Minibinder design against COP9 signalosome complex subunit 8

The target is COP9 signalosome complex subunit 8 from Calliphoridae, or possibly one domain of it.

Target sequence: MEKYNEQIELLEKEELEMPTSEINLYIKLMAYYLVQNKLFDAKFLWSRIPVNFKAETKELQRLNELQKNLASNNLAEVLINISKTEWSDEIKGVMDDLKEITMENIFRLIGNSYTSILDETLVSLTNLHEDQFKQKCTDLDWTVENCDQQLVIHPKKPASIANNNADSEYQLSKLTEFVSFLEN

Starting binder sequence: SRPLTPKELLILASRAMAAIEAQRQERHPDQELIAQMERLLAAIQQGRSAPEIRQEMRKFMAAVERRNQ

Folding the sequences together gives this model.
């Protein structure tokens, strides 16, 4: 997903050009990094945010908790924490996108991990009501079987996931581009 | 060459830290590249002069060029 890359570039330029940065710049940049799966960028943005902003801004703290959970692949916790936080208007749309991506990833994980799963387990992982997860199962061509008043879901193994996570190459490129910029 | 601003140094250090950590998580980390990035980071953290930091930047870029060959 590259939807927010231009906004990231604009905010990174703004951070560089301003003597001091506003709290909202950091909030937006954290959220954009998370939705773009730029977890090292988010981690080290957190390390450079002024301590007083960290202490006084719950929204930043919640975004950093999401970074930690995303980095440890704790997707159920990510989904719960996105859903129970009231996000500011400036990032509400970004957090909706992150919620959708996280849900897609949870279903992909379930599809790769289970030959069958009970509805109660699926609900605990996704927090979806019955009509919602049935629709999602239909969309994914997963079968739902009624067995003794329980629903048993039979995932279809997803197409192989292209894991093109070249975090080290991306981070190296980003450093070299900035060094080149500073040497001009 | 021109001085590096405090904000530029902060961002440079932040990007170096991210690149070092990402490289360390590789199955086969490039230890020469890590060492060079750590020298750049240390120069910033120790408050070395702009020419000294720029010299480490150029050594880093040379290491990247060698790696790409």
């Amino acid at each position: 997903m590259e939807k927010y890359n231009e906004q990231i570039e604009l905010l990174e330029k703004e951070e560089l050009e301003m003597p001091t940065s506003e709290i909202n710049l950091y909030i937006k940049l954290m959220a954009y990094y998370l939705v773009q799966n730029k977890l090292f960028d988010a981690k080290f943005l957190w390390s450079r945010i002024p301590v007083n902003f960290k202490a006084e801004t719950k929204e930043l703290q919640r975004l950093n908790e999401l970074q930690k959970n995303l980095a440890s692949n704790n997707l159920a916790e990510v989904l719960i924490n996105i859903s129970k936080t009231e996000w500011s208007d400036e990032i509400k749309g970004v957090m909706d996108d992150l919620k959708e991506i996280t849900m897609e990833n949870i279903f992909r994980l379930i599809g790769n991990s289970y030959t069958s799963i009970l509805d109660e387990t699926l609900v605990s992982l996704t927090n979806l009501h019955e009509d919602q997860f049935k629709q999602k199962c239909t969309d994914l061509d997963w079968t739902v079987e009624n067995c003794d008043q329980q629903l048993v879901i039979h995932p279809k193994k997803p197409a192989s996931i292209a894991n093109n996570n070249a975090d080290s190459e991306y981070q190296l490129s980003k450093l070299t581009e900035f060094v080149s910029f500073l040497e001009n | 060459s021109r001085p590096l601003t405090p904000k530029e140094l902060l961002i440079l250090a932040s990007r170096a830290m991210a690149a070092i950590e990402a490289q360390r998580q590789e199955r086969h980390p490039d230890q020469e590249l890590i060492a060079q990035m750590e020298r750049l980071l240390a120069a910033i953290q120790q408050g070395r002069s702009a020419p000294e930091i720029r010299q480490e930047m150029r050594k880093f870029m040379a290491a990247v060029e060698r790696r790409n060959q």

All structures and binding outcomes described here are computed predictions, not measurements.

1. The variant combining Glu21Lys and Gln23His, both in the binder's first helix, is predicted to bind tighter than the starting design. Glu21 lies against target Phe40 and Phe44 and forms a salt bridge with target Lys43, whereas Lys21 finds no consistent partner. Gln23 only grazes target Ser168, while His23 rests on it and hydrogen bonds to its backbone. That bond may explain the gain, but neither change is tested alone. Both are carried forward into the parent sequence, on which the next variant is built.

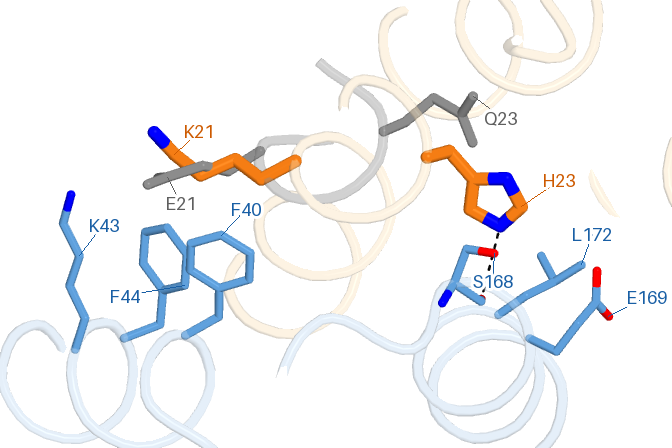
Glu21Lys and Gln23His, with old side chains in gray, new ones in orange, and target Phe40, Lys43, Phe44, Ser168, Glu169 and Leu172 in blue. Throughout, dashed lines are the polar contacts of just the one model drawn; the description keeps to bonds found in a majority of the models.

2. With Ala19Ser in the first helix, the binder is expected to be a looser partner than the parent sequence. Either side chain touches target Gln171, but binder His23 loses its hydrogen bond to the target Ser168 backbone. The added hydroxyl may be costly to bury without a partner. Ala19 stays.

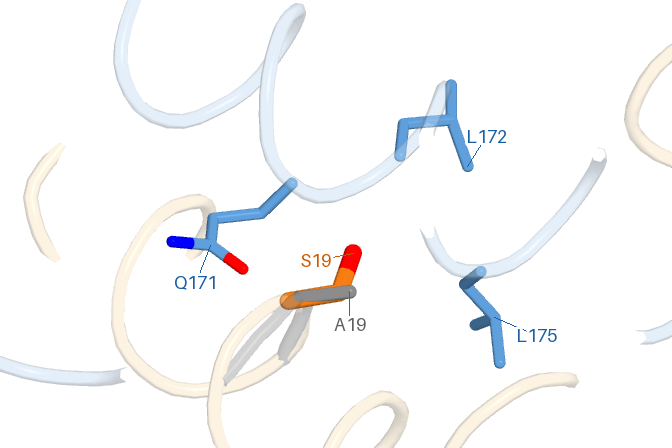
Ala19Ser with target Gln171, Leu172 and Leu175.

3. Against the parent sequence, Lys21Arg roughly ties on predicted binding. Where lysine has no consistent contact, arginine reaches target Asn163 and hydrogen bonds to the backbone of target Ile161. These contacts may only just repay the cost of ordering a long, flexible side chain. Lys21 is retained.

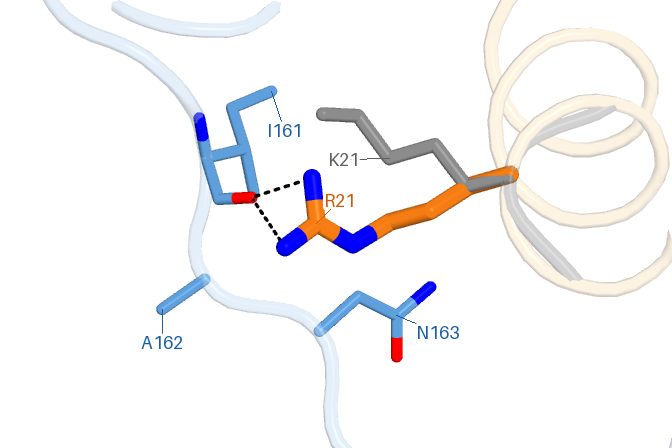
Lys21Arg with target Ile161, Ala162 and Asn163, the old binder overlaid on the new pose.

4. For Gln25Asn together with Leu40Phe, predicted binding worsens. Binder position 25, in the first helix, trades a glancing contact with target Ala166 for one with target Phe40. In the binder's second helix, Leu40 has no regular partner, while its replacement reaches target Leu175 and Val179. The added hydrophobic contact does not explain the loss, which could come from either change. Neither is kept.

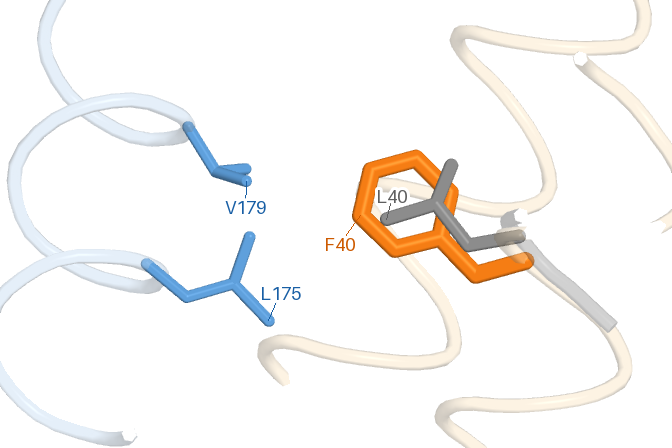
Leu40Phe with target Leu175 and Val179.

5. The computed affinity of the Ala19Glu variant comes out far behind that of the parent sequence. Alanine touches target Gln171; glutamate also reaches target Leu172 and hydrogen bonds to target Ser168. Binder His23 still bonds to that serine but loses its backbone bond and close packing, and binder Ala22 leaves target Gln171. A larger, charged group probably disrupts a snug patch. The change is dropped.

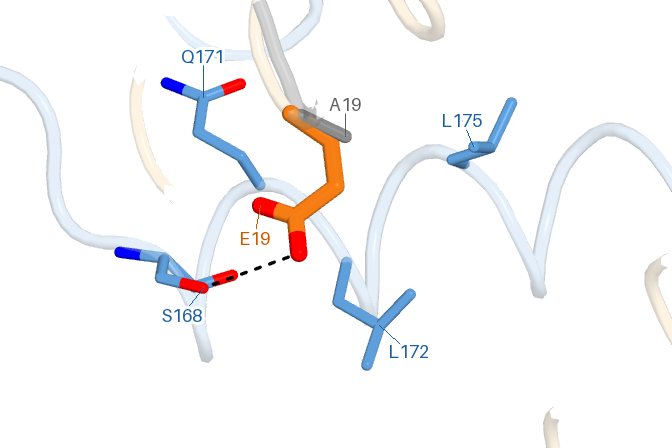
Ala19Glu with target Ser168, Gln171, Leu172 and Leu175, the old binder overlaid on the new pose.

6. The variant with Met37His and Arg58Gly is predicted to bind far more weakly than the parent sequence. In the parent, second-helix Met37 sits against target Leu175 and third-helix Arg58 forms a salt bridge with target Glu183. The variant cannot be placed reliably on the target, so its contacts are unknown. A polar ring at a hydrophobic contact, the missing charge and glycine's tendency to loosen helices could each contribute. Both changes are discarded.

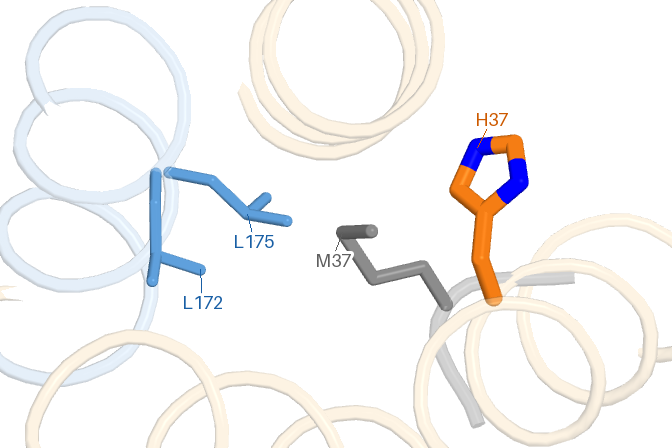
Met37His with target Leu172 and Leu175, the variant overlaid on the earlier design's pose.

7. If Ala16Ser is introduced into the first helix, the target is expected to find the binder a looser partner. The alanine methyl rests on target Leu175, which serine only brushes. A hydroxyl is probably a poor match for this hydrophobic surface, and Ala16 stays.

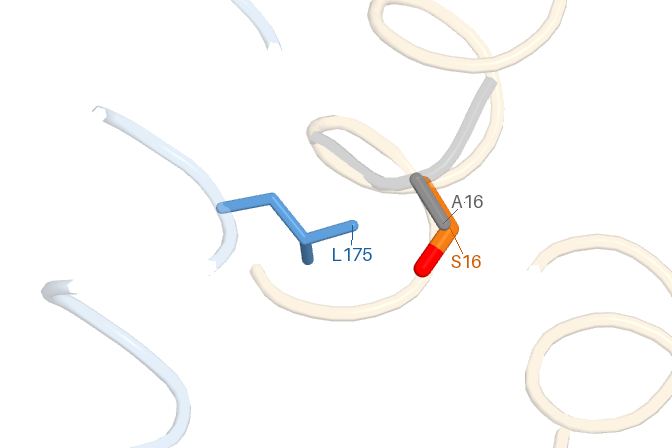
Ala16Ser with target Leu175.

8. Against the parent sequence, Leu4Met is about level on predicted binding. Leu4, in the binder's N-terminal loop, leans on target Leu182. Methionine makes lighter contact there, while binder Leu10 and Ile11 gain contact with target Arg48, and binder Ala18 with target Phe40. These effects may cancel. The change is not kept.

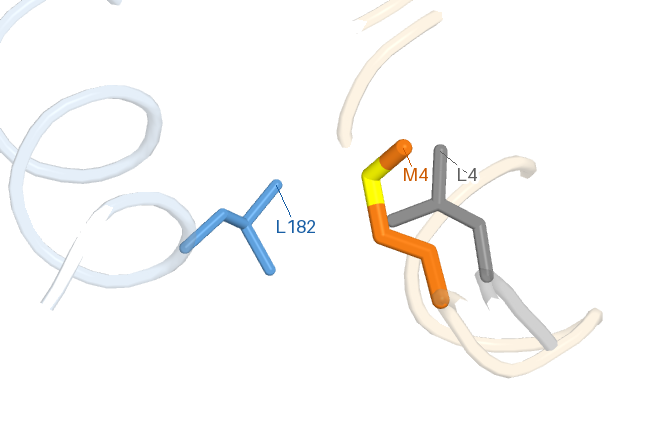
Leu4Met with target Leu182.

9. With Glu26Gln, in the loop after the first helix, modelled binding worsens. Both side chains touch and hydrogen bond to target Ser168, and glutamine removes a like-charge pairing with target Glu169, which ought to help. Farther away, binder Glu8 loses contact with target Phe178, but the local contacts do not explain the result. Glu26 remains.

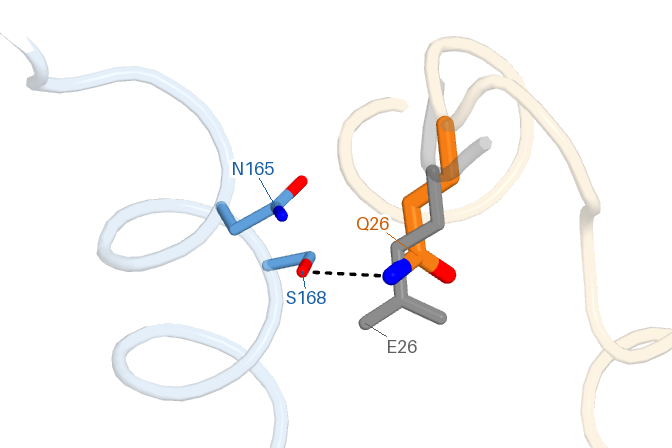
Glu26Gln with target Asn165 and Ser168.

10. The predicted affinity of the Lys7His variant comes out behind that of the parent sequence. Lys7, early in the first helix, has no persistent contact in the parent. His7 lies among target Leu75, Ala76, Ile106 and Leu125 and hydrogen bonds to the backbone of the last, while binder Leu10 meets target Ile110. The helix thus faces a different patch, where added contacts apparently bring no net benefit. Lys7 stays.

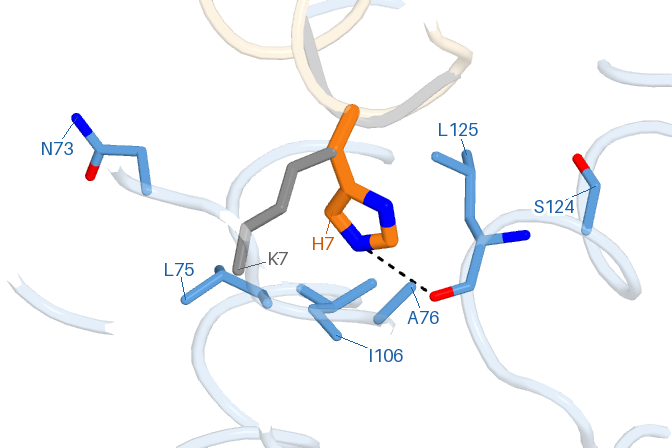
Lys7His with target Asn73, Leu75, Ala76, Ile106, Ser124 and Leu125, the old binder overlaid on the new pose.

11. The Ala22Leu variant is predicted to bind more weakly than the parent sequence. Ala22, late in the first helix, fits against target Ser168 and Gln171. Leucine keeps these neighbours and adds target Phe40 and Asp167. Its hydrophobic bulk may be awkward in such a largely polar spot. Ala22 is retained.

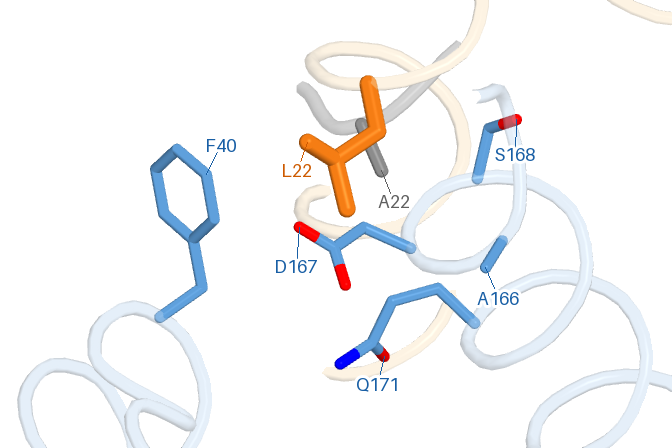
Ala22Leu with target Phe40, Ala166, Asp167, Ser168 and Gln171.

12. With Leu4Lys, the binder is expected to hold the target about as tightly as the parent sequence does. Lysine preserves leucine's contact with target Leu182 and adds a hydrogen bond to its backbone. Binder Arg54, however, loses its own bond to that backbone and its salt bridge with target Glu183. This looks like an even exchange, and Leu4 stays.

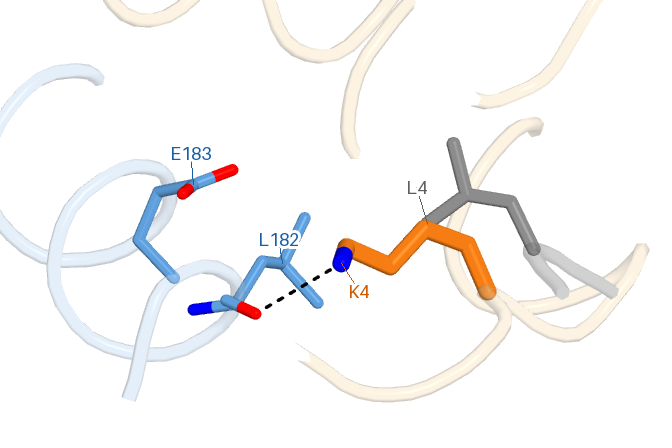
Leu4Lys with target Leu182 and Glu183.

13. Against the parent sequence, Ser14Asp loses on predicted binding. Ser14, midway along the first helix, has no settled partner in the parent. Aspartate hydrogen bonds to target Asn73 and lies against target Leu109, while binder Leu10 meets target Ile106 and Ile110. Placing a charge beside a hydrophobic residue may cost more than the bond returns. The change is dropped.

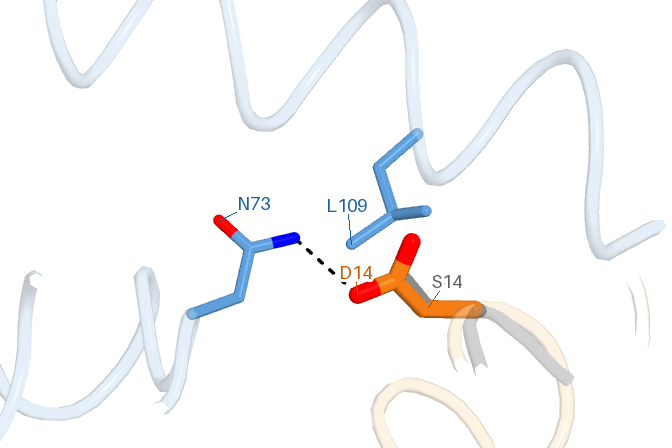
Ser14Asp with target Asn73 and Leu109, the old binder overlaid on the new pose.

14. With Arg15Tyr in the first helix, predicted binding improves. Arginine lies along target Lys174, Leu175 and Phe178 and bonds to the Lys174 backbone, but brings its positive charge close to that lysine. Tyrosine keeps the same neighbours and bonds instead to the backbone of target Ser72. Relief of the repulsion and an aromatic ring suited to this surface plausibly explain the gain. Binder Leu10 also picks up target Ile106 and Ile110. This variant becomes the parent sequence.

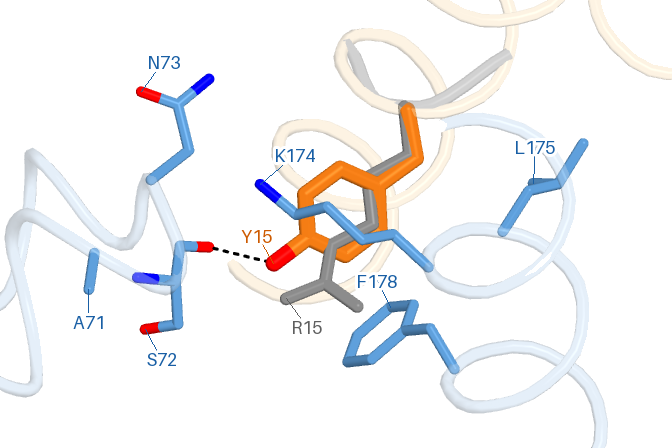
Arg15Tyr with target Ala71, Ser72, Asn73, Lys174, Leu175 and Phe178, the old binder overlaid on the new pose.

15. The computed affinity of the Ala19Phe variant falls behind that of the new parent sequence. The ring contacts target Ser168 and Leu172 in place of alanine's partner, target Gln171. Binder Ala22 also leaves Gln171, and binder His23 and Glu26 lose, respectively, a backbone bond and packing with Ser168. Together with the serine and glutamate variants, this suggests that position 19 needs to be both small and nonpolar. Ala19 stays.

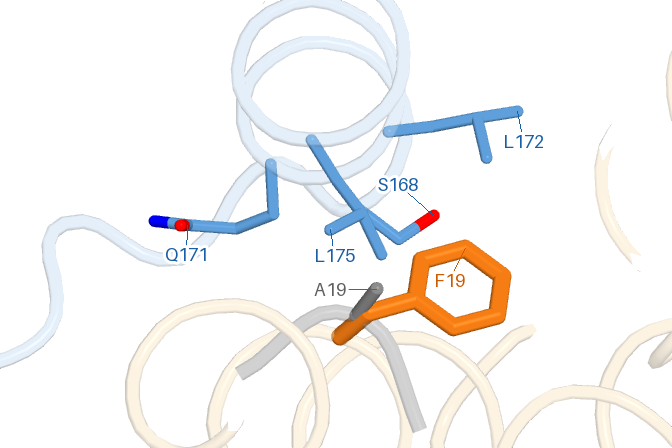
Ala19Phe with target Ser168, Gln171, Leu172 and Leu175.

16. The Leu10Glu variant is predicted to bind tighter than the parent sequence. Leu10, in the first helix, sits among target Ile106, Leu109, Ile110 and Leu125. With glutamate the binder repositions: Glu10 lies against target Arg48, binder Lys7 meets target Glu15, and binder Ile11 meets target Glu15 and Leu16. The negative charge probably disfavors the hydrophobic patch and suits the arginine's surroundings, although no salt bridge is seen. The change is carried into the parent sequence.

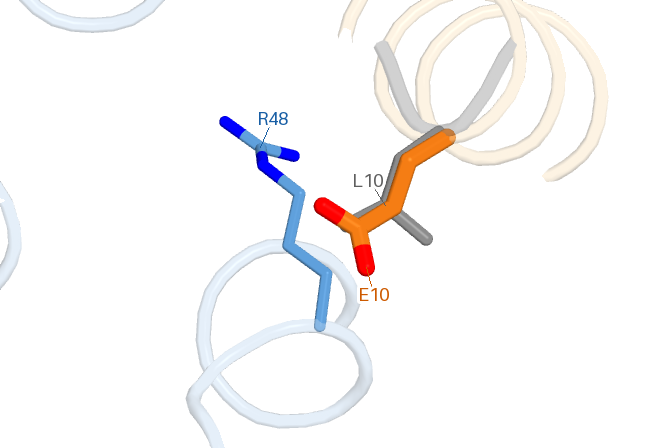
Leu10Glu with target Arg48, the old binder overlaid on the new pose.

17. If Leu40Ile is introduced into the second helix, the target is expected to find the binder a far looser partner. Leucine only skims target Val179 and isoleucine makes no lasting contact, a difference too small to explain the loss. The β-branched side chain may disturb the helix or the binder's own core. Leu40 stays.

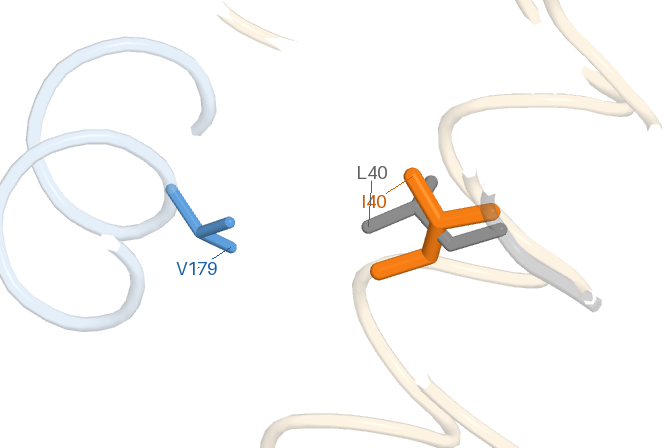
Leu40Ile with target Val179.

The best design overall is variant 16, which carries Leu10Glu, Arg15Tyr, Glu21Lys and Gln23His. It is predicted to bind far better than the starting design, and its interface is modelled with confidence.

Final binder sequence: SRPLTPKELEILASYAMAAIKAHRQERHPDQELIAQMERLLAAIQQGRSAPEIRQEMRKFMAAVERRNQ

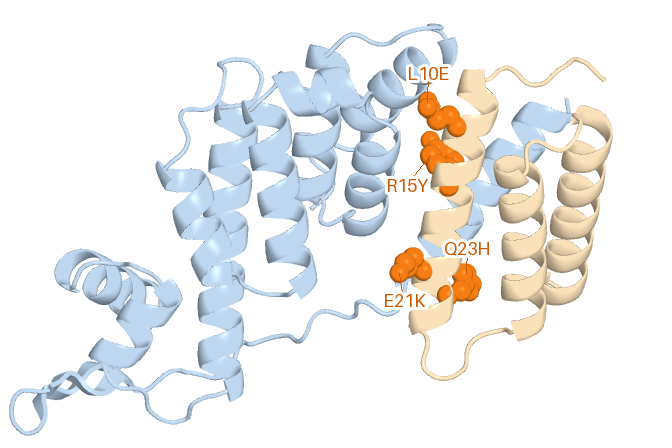
The whole final complex, with the target in pale blue, the binder in pale orange and the side chains that differ from the start as orange spheres.

The predictions favor a binder that covers the hydrophobic face of the target's C-terminal helix, formed by Leu172, Leu175, Phe178, Val179 and Leu182. Binder Leu4, Ile11, Leu12, Tyr15, Leu33, Met37, Met57, Phe60 and Met61 supply this cover, and an uncharged aromatic is preferred to arginine at position 15, beside target Lys174. Salt bridges flank the patch, from binder Arg54 and Arg58 to target Glu183 and from binder Arg67 to target Glu169. Most of these positions are supported by modelled contacts alone, without individual tests.

In the favored pose, the binder's first helix also runs along target Phe40, Phe44 and Arg48. Glutamate is preferred to leucine at binder position 10, beside that arginine, while binder Ser14 hydrogen bonds to it and binder Ala18 and Lys21 lie against the phenylalanines. Farther along, the predictions favor alanine at binder positions 16, 19 and 22, with binder His23 and Glu26 hydrogen bonding to target Ser168. Binder position 4 tolerates methionine or lysine, and position 21 tolerates arginine.

On the binder, the predictions disfavor polar side chains at 16 and 19, bulk at 19 and 22, histidine at 7, aspartate at 14, glutamine at 26, isoleucine at 40, and the pairs Gln25Asn with Leu40Phe and Met37His with Arg58Gly. Several of these add contacts and still lose, so preserving the close fit around target Ser168, Gln171 and Leu175 appears to matter more than reaching extra surface.